# Designing a minibinder for a fibronectin type-III domain protein

The target is a fibronectin type-III domain-containing protein from Marinilabiliaceae.

Target sequence: MEKTKYWLMALVITVLLGCEKMEDNYEQYISHRIYSPKVMDLTAHIGYKTALLEWTNPAGDMAQKIEIVYDDVLIHSEELISSYQLTDLELKGYQVFVYTIDQHGNRSVPAQVYIFPSGEEE

Starting binder sequence: SFLVREIVRAVSQLSRHDQRAVLFYLEQYVKTGAYDTVMKNLRQHLEDRYPGSADGKRIMEVAEEAHQAGEMYEFALAAIEEIKRLLAQ

Co-folded model of the target and the binder:
Amino acid sequence: MEKTKYWLMALVITVLLGCEKMEDNYEQYISHRIYSPKVMDLTAHIGYKTALLEWTNPAGDMAQKIEIVYDDVLIHSEELISSYQLTDLELKGYQVFVYTIDQHGNRSVPAQVYIFPSGEEE
Amino acid sequence: SFLVREIVRAVSQLSRHDQRAVLFYLEQYVKTGAYDTVMKNLRQHLEDRYPGSADGKRIMEVAEEAHQAGEMYEFALAAIEEIKRLLAQ
Repeated sequence: MEKTKYWLMALVITVLLGCEKMEDNYEQYISHRIYSPKVMDLTAHIGYKTALLEWTNPAGDMAQKIEIVYDDVLIHSEELISSYQLTDLELKGYQVFVYTIDQHGNRSVPAQVYIFPSGEEE
Repeated sequence: SFLVREIVRAVSQLSRHDQRAVLFYLEQYVKTGAYDTVMKNLRQHLEDRYPGSADGKRIMEVAEEAHQAGEMYEFALAAIEEIKRLLAQ
């Protein structure tokens, strides 16, 4: 009984966190919701209290802007940048979200990356 | 278990800061179940900090082996507890 509850809760969490895979397929087209196309291959290169985020923007001209969200921070770019350096980070783990925004103001499903900035200079 | 001992041994060779980082990544896996994303991020962290290191490679190999054996969740819980003990020393 309790194992079943944990399995069901884990399944719900996994489905919510799996949204980015759905954006890579026709599910976005079949959905009754409109999403901007999602970034691909989001990676981070950590440094001393920094993280350089890099990604591949979707093909085509639908996505036009980028938003980056972590903790209470929102970074908005009016340009479709493919990299951004986070600075002045604390020495702790972060979950970072990257969205595209299309010409109609729709957000993508987020891409996400977990980072743990370096605490020492290299 | 053997895999837990192996990851703890490899993690023990890292700085205390990076031991905390490995702990963080394993905790995110336990919290979210997002193996591919978390392990990709952990791999990148270890390559940035310890490029080409045998210990970084071993950490990733052990986690992959636990995953392939269908034991990743139990492995991660046990590894978290042992790494916490390592950090408490």

Every structure here is predicted, and every effect comes from comparing computed interfaces, not from measurement.

## Round 1: H17Y

Does H17Y, in the binder's second helix, improve binding to the target?

Prediction: No, it makes binding worse.

The histidine rests against target F116, S118 and G119 and hydrogen-bonds to the backbone of target P117 and G119. Tyrosine keeps the packing and extends it to P117, but loses the bond to G119. The smaller ring probably suits the polar backbone of this loop better. The starting design remains the current lead.

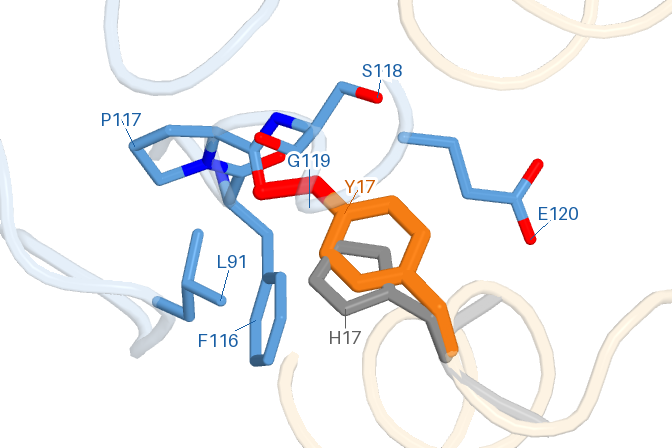
H17Y beside target F116, P117, S118 and G119, with the old side chain gray, the new one orange and the target's residues blue. Dashes in these pictures mark polar contacts in a single prediction; only those that persist from model to model count as bonds in the text.

## Round 2: F24R/T32F

Is F24R/T32F better, worse or the same as the current lead for binding the target?

Prediction: Much worse.

Both positions lie in the second helix. Binder F24 sits against target G93, Y94, Y114 and F116, while binder T32 only grazes target Y114. The variant cannot be placed reliably on the target. Putting a charge into that aromatic patch is a plausible cause, though the effects of the two edits cannot be separated.

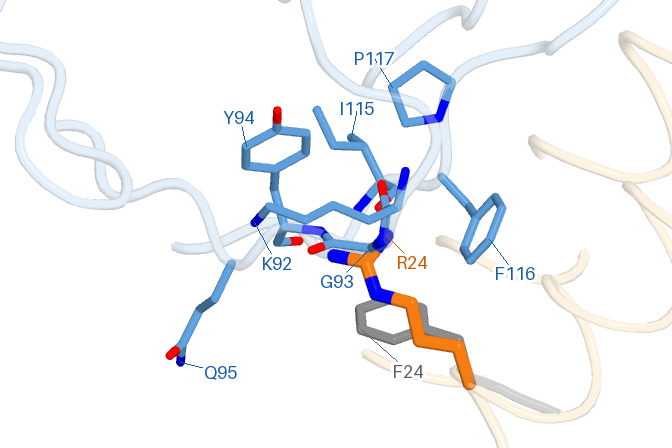
F24R near target G93, Y94 and F116, with the variant laid onto the earlier design's pose.

## Round 3: D48M

With D48M, in the third helix, does the binder become less sticky toward the target?

Prediction: Yes, far less sticky.

The aspartate touches target H45 and I46 and hydrogen-bonds to that histidine and to the I46 backbone. Methionine touches the same residues but makes neither bond. Binder N41 and Q44 also lose some packing, and a new bond from binder R49 to target S118 does not compensate. This strand of the target seems to need a polar partner.

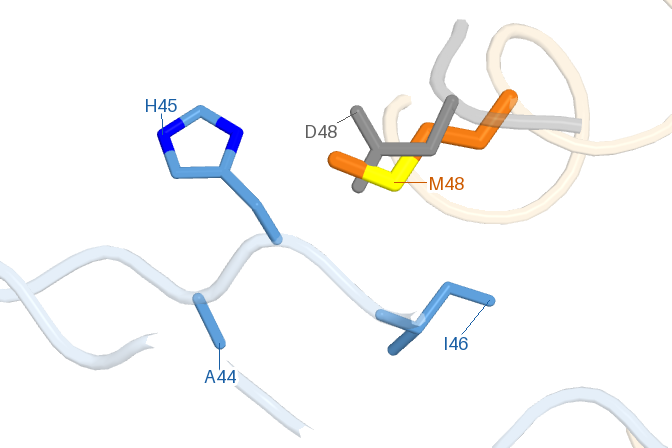
D48M beside target A44, H45 and I46.

## Round 4: Q19R/D48S

Should Q19R/D48S be considered a gain-of-binding variant?

Prediction: No, it loses a great deal of binding.

Binder position 19, in the second helix, has no lasting contact with the target as either residue. Serine at 48 hardly reaches target I46 and gives up the aspartate's hydrogen bonds, even as binder R20 and R49 find new partners. Serine may be polar enough but too short, although a contribution from Q19R cannot be excluded.

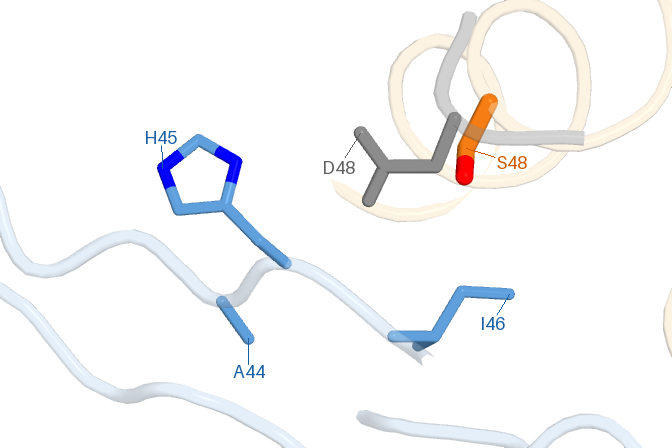
D48S beside target A44, H45 and I46.

## Round 5: S15T/A34D

Does S15T/A34D improve binding to the target?

Prediction: Yes, it binds better.

Neither of these binder loop positions has a persistent target contact beforehand. Afterward, T15 brushes target E122, D34 brushes target Q112, and binder Y25 gains packing against target I115. Such light contacts do not clearly explain the gain, and neither edit can take the credit alone. Both are carried forward in the current lead.

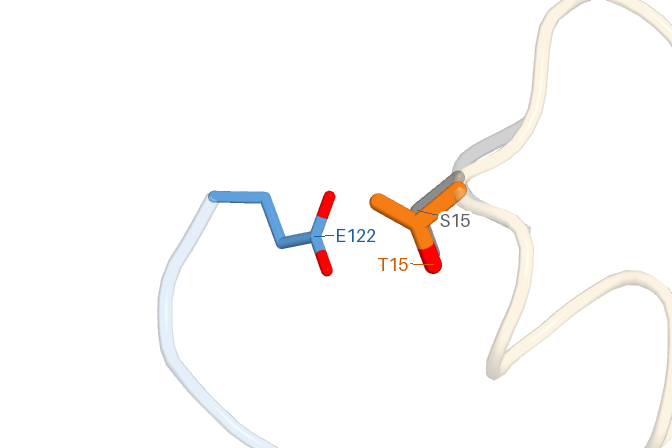
S15T near target E122.

## Round 6: N41L

How does N41L, in the third helix, compare with the current lead for binding: better, worse or the same?

Prediction: Worse, by a wide margin.

The asparagine lies against target V113 and Y114 and hydrogen-bonds to the Y114 backbone. With leucine, the model finds no convincing binding arrangement. Leucine's side chain cannot make that bond, and its branched, nonpolar end may crowd the strand or cover a backbone group that needs a partner.

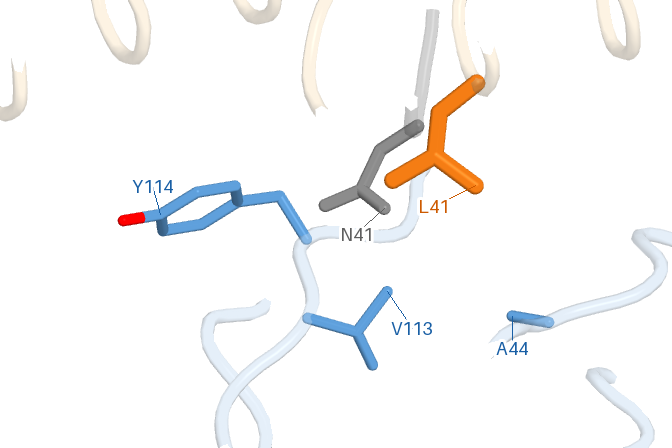
N41L beside target A44, V113 and Y114.

## Round 7: A21H

Does A21H, in the second helix, make the binder less sticky toward the target?

Prediction: Yes, much less sticky.

The alanine's methyl group sits directly against target F116. With histidine there, the binder's placement becomes uncertain. The likely reason is space: a small side chain lets the helix lie close to the phenyl ring, while a larger one would push it away.

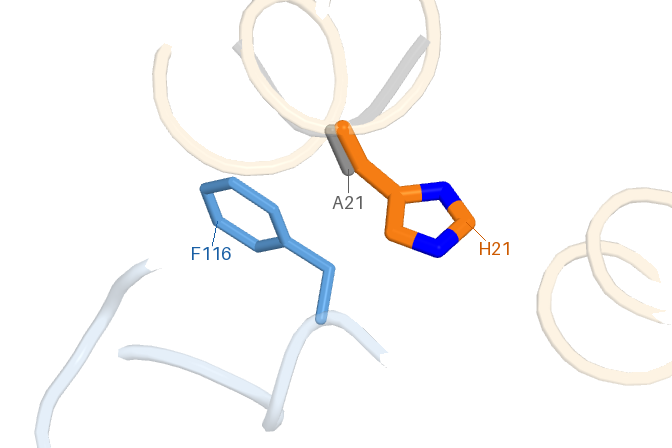
A21H beside target F116, with the variant laid onto the earlier design's pose.

## Round 8: Q44E

Does Q44E, in the third helix, count as a gain-of-binding edit?

Prediction: No, binding falls sharply.

The glutamine packs against target H45 and hydrogen-bonds to it. Glutamate loses both interactions and touches target T43 instead, while binder K40 picks up a bond to the target L42 backbone. The two side chains are nearly the same shape, so the added charge, or the loss of the amide's hydrogen-bond donor, is probably responsible.

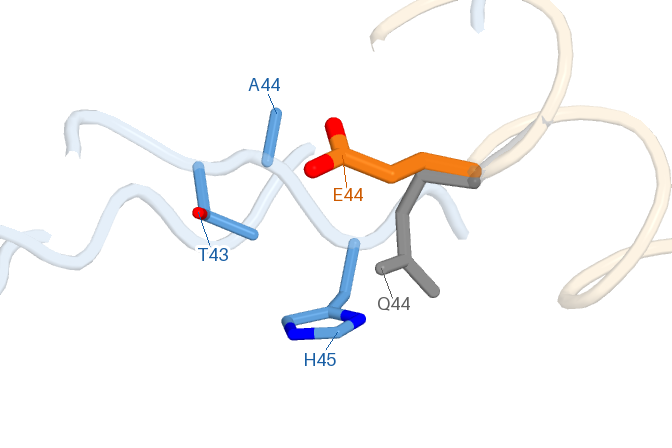
Q44E beside target T43, A44 and H45.

## Round 9: N41S

Does N41S improve binding to the target?

Prediction: Yes, binding improves.

Serine keeps the asparagine's packing and backbone hydrogen bond with target Y114, but no longer touches target V113. Binder T37 now reaches target Q112. Meanwhile, binder H17 loses its packing against target G119, and binder Y25 loses its contact with target I115 and its bond to the Y114 backbone.

Together with N41L, this suggests that the site favors a small hydrogen-bonding side chain, perhaps because the helix can then settle more comfortably against the strand. N41S joins S15T/A34D in the current lead.

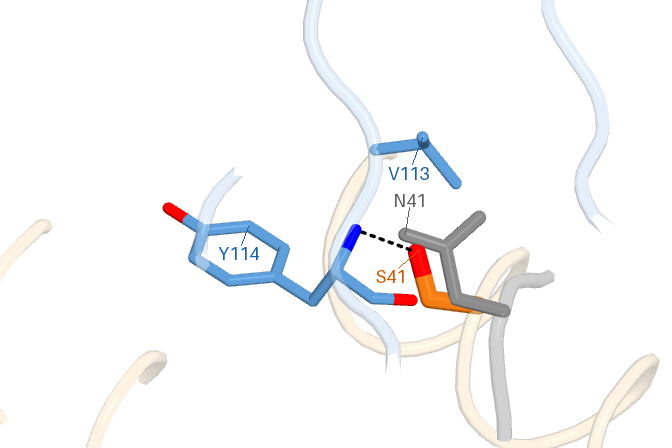
N41S beside target V113 and Y114.

## Round 10: V38I/K40R

Is V38I/K40R, with both edits in the third helix, a better binder than the current lead, a worse one or the same?

Prediction: About the same.

Isoleucine at 38 leans on target Y114 just as valine does. At 40, arginine trades lysine's bond to the target L42 backbone for one to the target Q112 backbone. These look like even exchanges, and neither edit is kept.

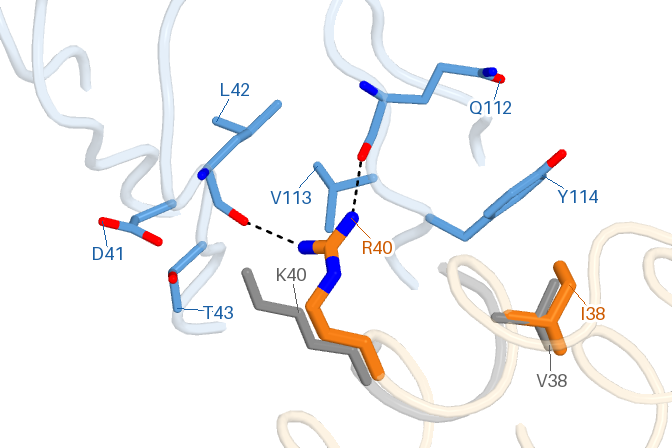
V38I/K40R near target L42, Q112, V113 and Y114.

## Round 11: F24L/D48S

With F24L/D48S, does the binder lose stickiness toward the target?

Prediction: Yes, it loses a great deal.

The model yields no dependable complex. Leucine is hydrophobic but lacks the broad, flat ring that binder F24 lays against target Y94, Y114 and F116. Serine again removes the carboxylate that bonds to target H45 and I46. Since D48S also appears in the poor variant of round 4, this result cannot tell us whether leucine alone would be tolerated.

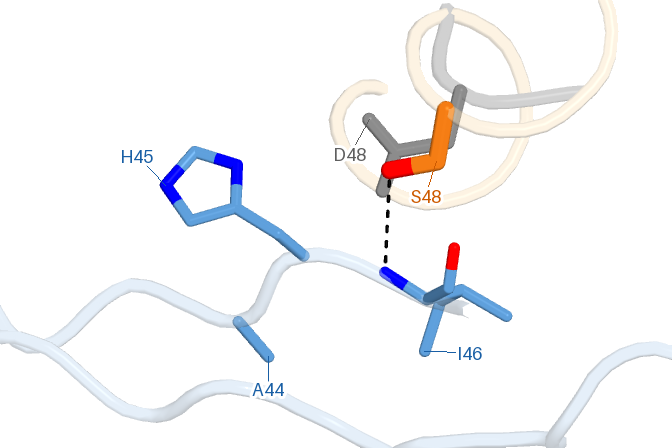
D48S next to target A44, H45 and I46.

## Round 12: K40R

Should K40R on its own be considered a gain-of-binding variant?

Prediction: No, binding is essentially neutral.

As in round 10, the backbone hydrogen bond moves from target L42 to target Q112. Both side chains are long, flexible donors, and either partner appears to serve. The similar outcomes with and without V38I suggest that it, too, has little effect. The current lead keeps its lysine.

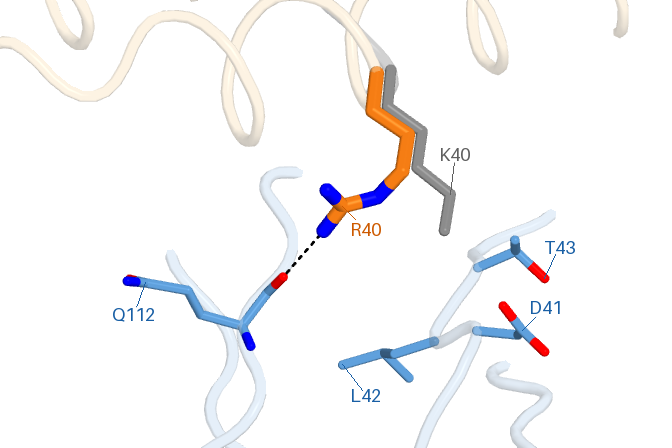
K40R near target D41, L42, T43 and Q112.

## Round 13: D48Y

Does D48Y strengthen binding to the target?

Prediction: No, it makes binding far worse.

Tyrosine lies against target I46 and G47, leaving target H45 and forfeiting the aspartate's hydrogen bonds. Binder Q44 also loses its bond to target H45, and binder T37 and R49 lose packing, although binder R20 now touches target F116. Every replacement at 48 has fared badly, which suggests that the aspartate's reach and hydrogen bonding both matter.

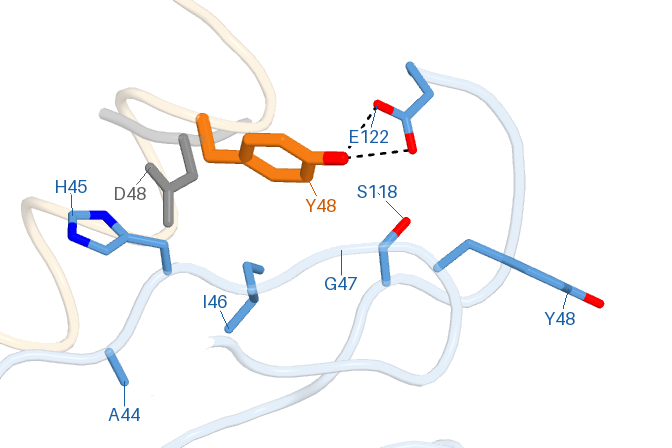
D48Y near target H45, I46 and G47.

## Round 14: Y25G

Is Y25G, in the second helix, better, worse or the same for binding compared with the current lead?

Prediction: Worse.

The tyrosine packs against target Y114 and F116 and hydrogen-bonds to the F116 backbone. Glycine has no side chain to do either job, and a new contact between binder R20 and target F116 does not make up the difference. Glycine's flexibility may also loosen the helix.

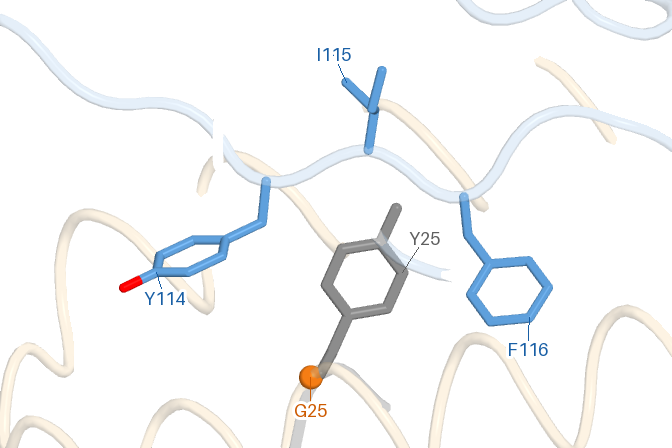
Y25G beside target Y114, I115 and F116.

## Round 15: Q28R

Is the binder less sticky toward the target with Q28R, in the second helix?

Prediction: No, it is about equally sticky.

Glutamine and arginine both rest against target Y114, and the new charge forms no salt bridge with the target. A long side chain lying along the ring may be enough here. The current lead stays as it is.

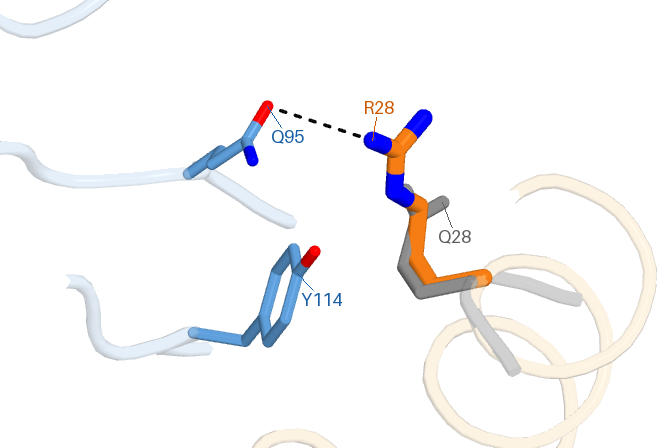
Q28R near target Q95 and Y114.

## Round 16: K40E

Is K40E a gain-of-binding edit?

Prediction: No, binding is roughly unchanged.

Glutamate gives up lysine's bond to the target L42 backbone and makes no sustained target contact of its own. With lysine, arginine and glutamate all faring alike, neither the bond nor the charge at this position seems to contribute much. The edit is not kept.

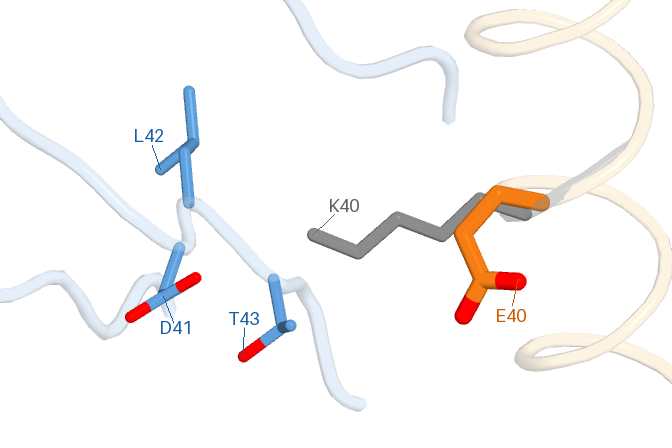
K40E near target D41, L42 and T43.

## Round 17: A21Y/Q44R

Does A21Y/Q44R improve binding to the target?

Prediction: No, binding becomes much worse.

The variant has no well-defined position on the target. Tyrosine puts a large ring where alanine meets target F116, recalling the trouble with A21H. Arginine replaces the glutamine that touches target T43 and bonds to target H45. Either edit could be disruptive, and their shares are unknown.

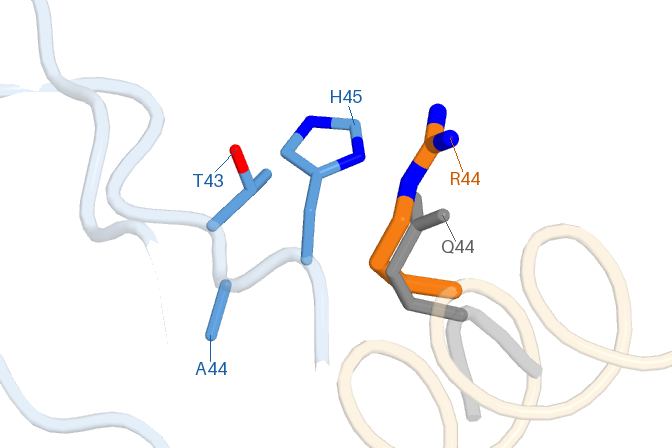
Q44R beside target T43, A44 and H45.

## What this target wants from a binder

The best design overall carries S15T/A34D/N41S. It is predicted to bind far better than the starting design, and its interface is modelled with confidence.

Final binder sequence: SFLVREIVRAVSQLTRHDQRAVLFYLEQYVKTGDYDTVMKSLRQHLEDRYPGSADGKRIMEVAEEAHQAGEMYEFALAAIEEIKRLLAQ

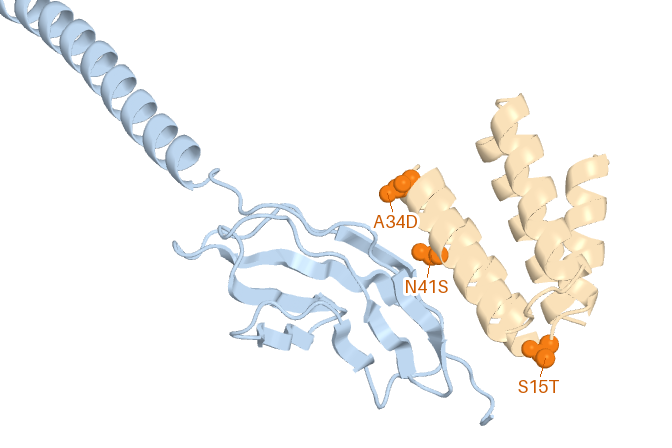
The final complex, with the target pale blue, the binder pale orange and the side chains that differ from the start as orange spheres.

The predictions favor a second helix that fits closely around target Y114 and F116. That means a small A21, a tyrosine at 25 that both packs and bonds to the backbone, and probably an aromatic ring at 24, though that position was only changed in pairs. Binder H17 adds hydrogen bonds to the backbone of the adjoining target loop.

From the third helix, they favor precisely sized polar side chains: serine at 41 for the target Y114 backbone, a neutral glutamine at 44 for target H45, and aspartate at 48 for target H45 and the I46 backbone. The binder's own H45, never edited, touches target I46 and bonds to the F116 backbone, while binder R49 forms a salt bridge with target E120 in the final model.

Binder positions 28, 38 and 40 tolerate the changes tried, and the loop edits T15 and D34 are favored as a pair. The predictions argue against bulk at 21, glycine at 25, leucine at 41, a negative charge at 44, and trading the hydrogen bonds at 17 or 48 for packing alone.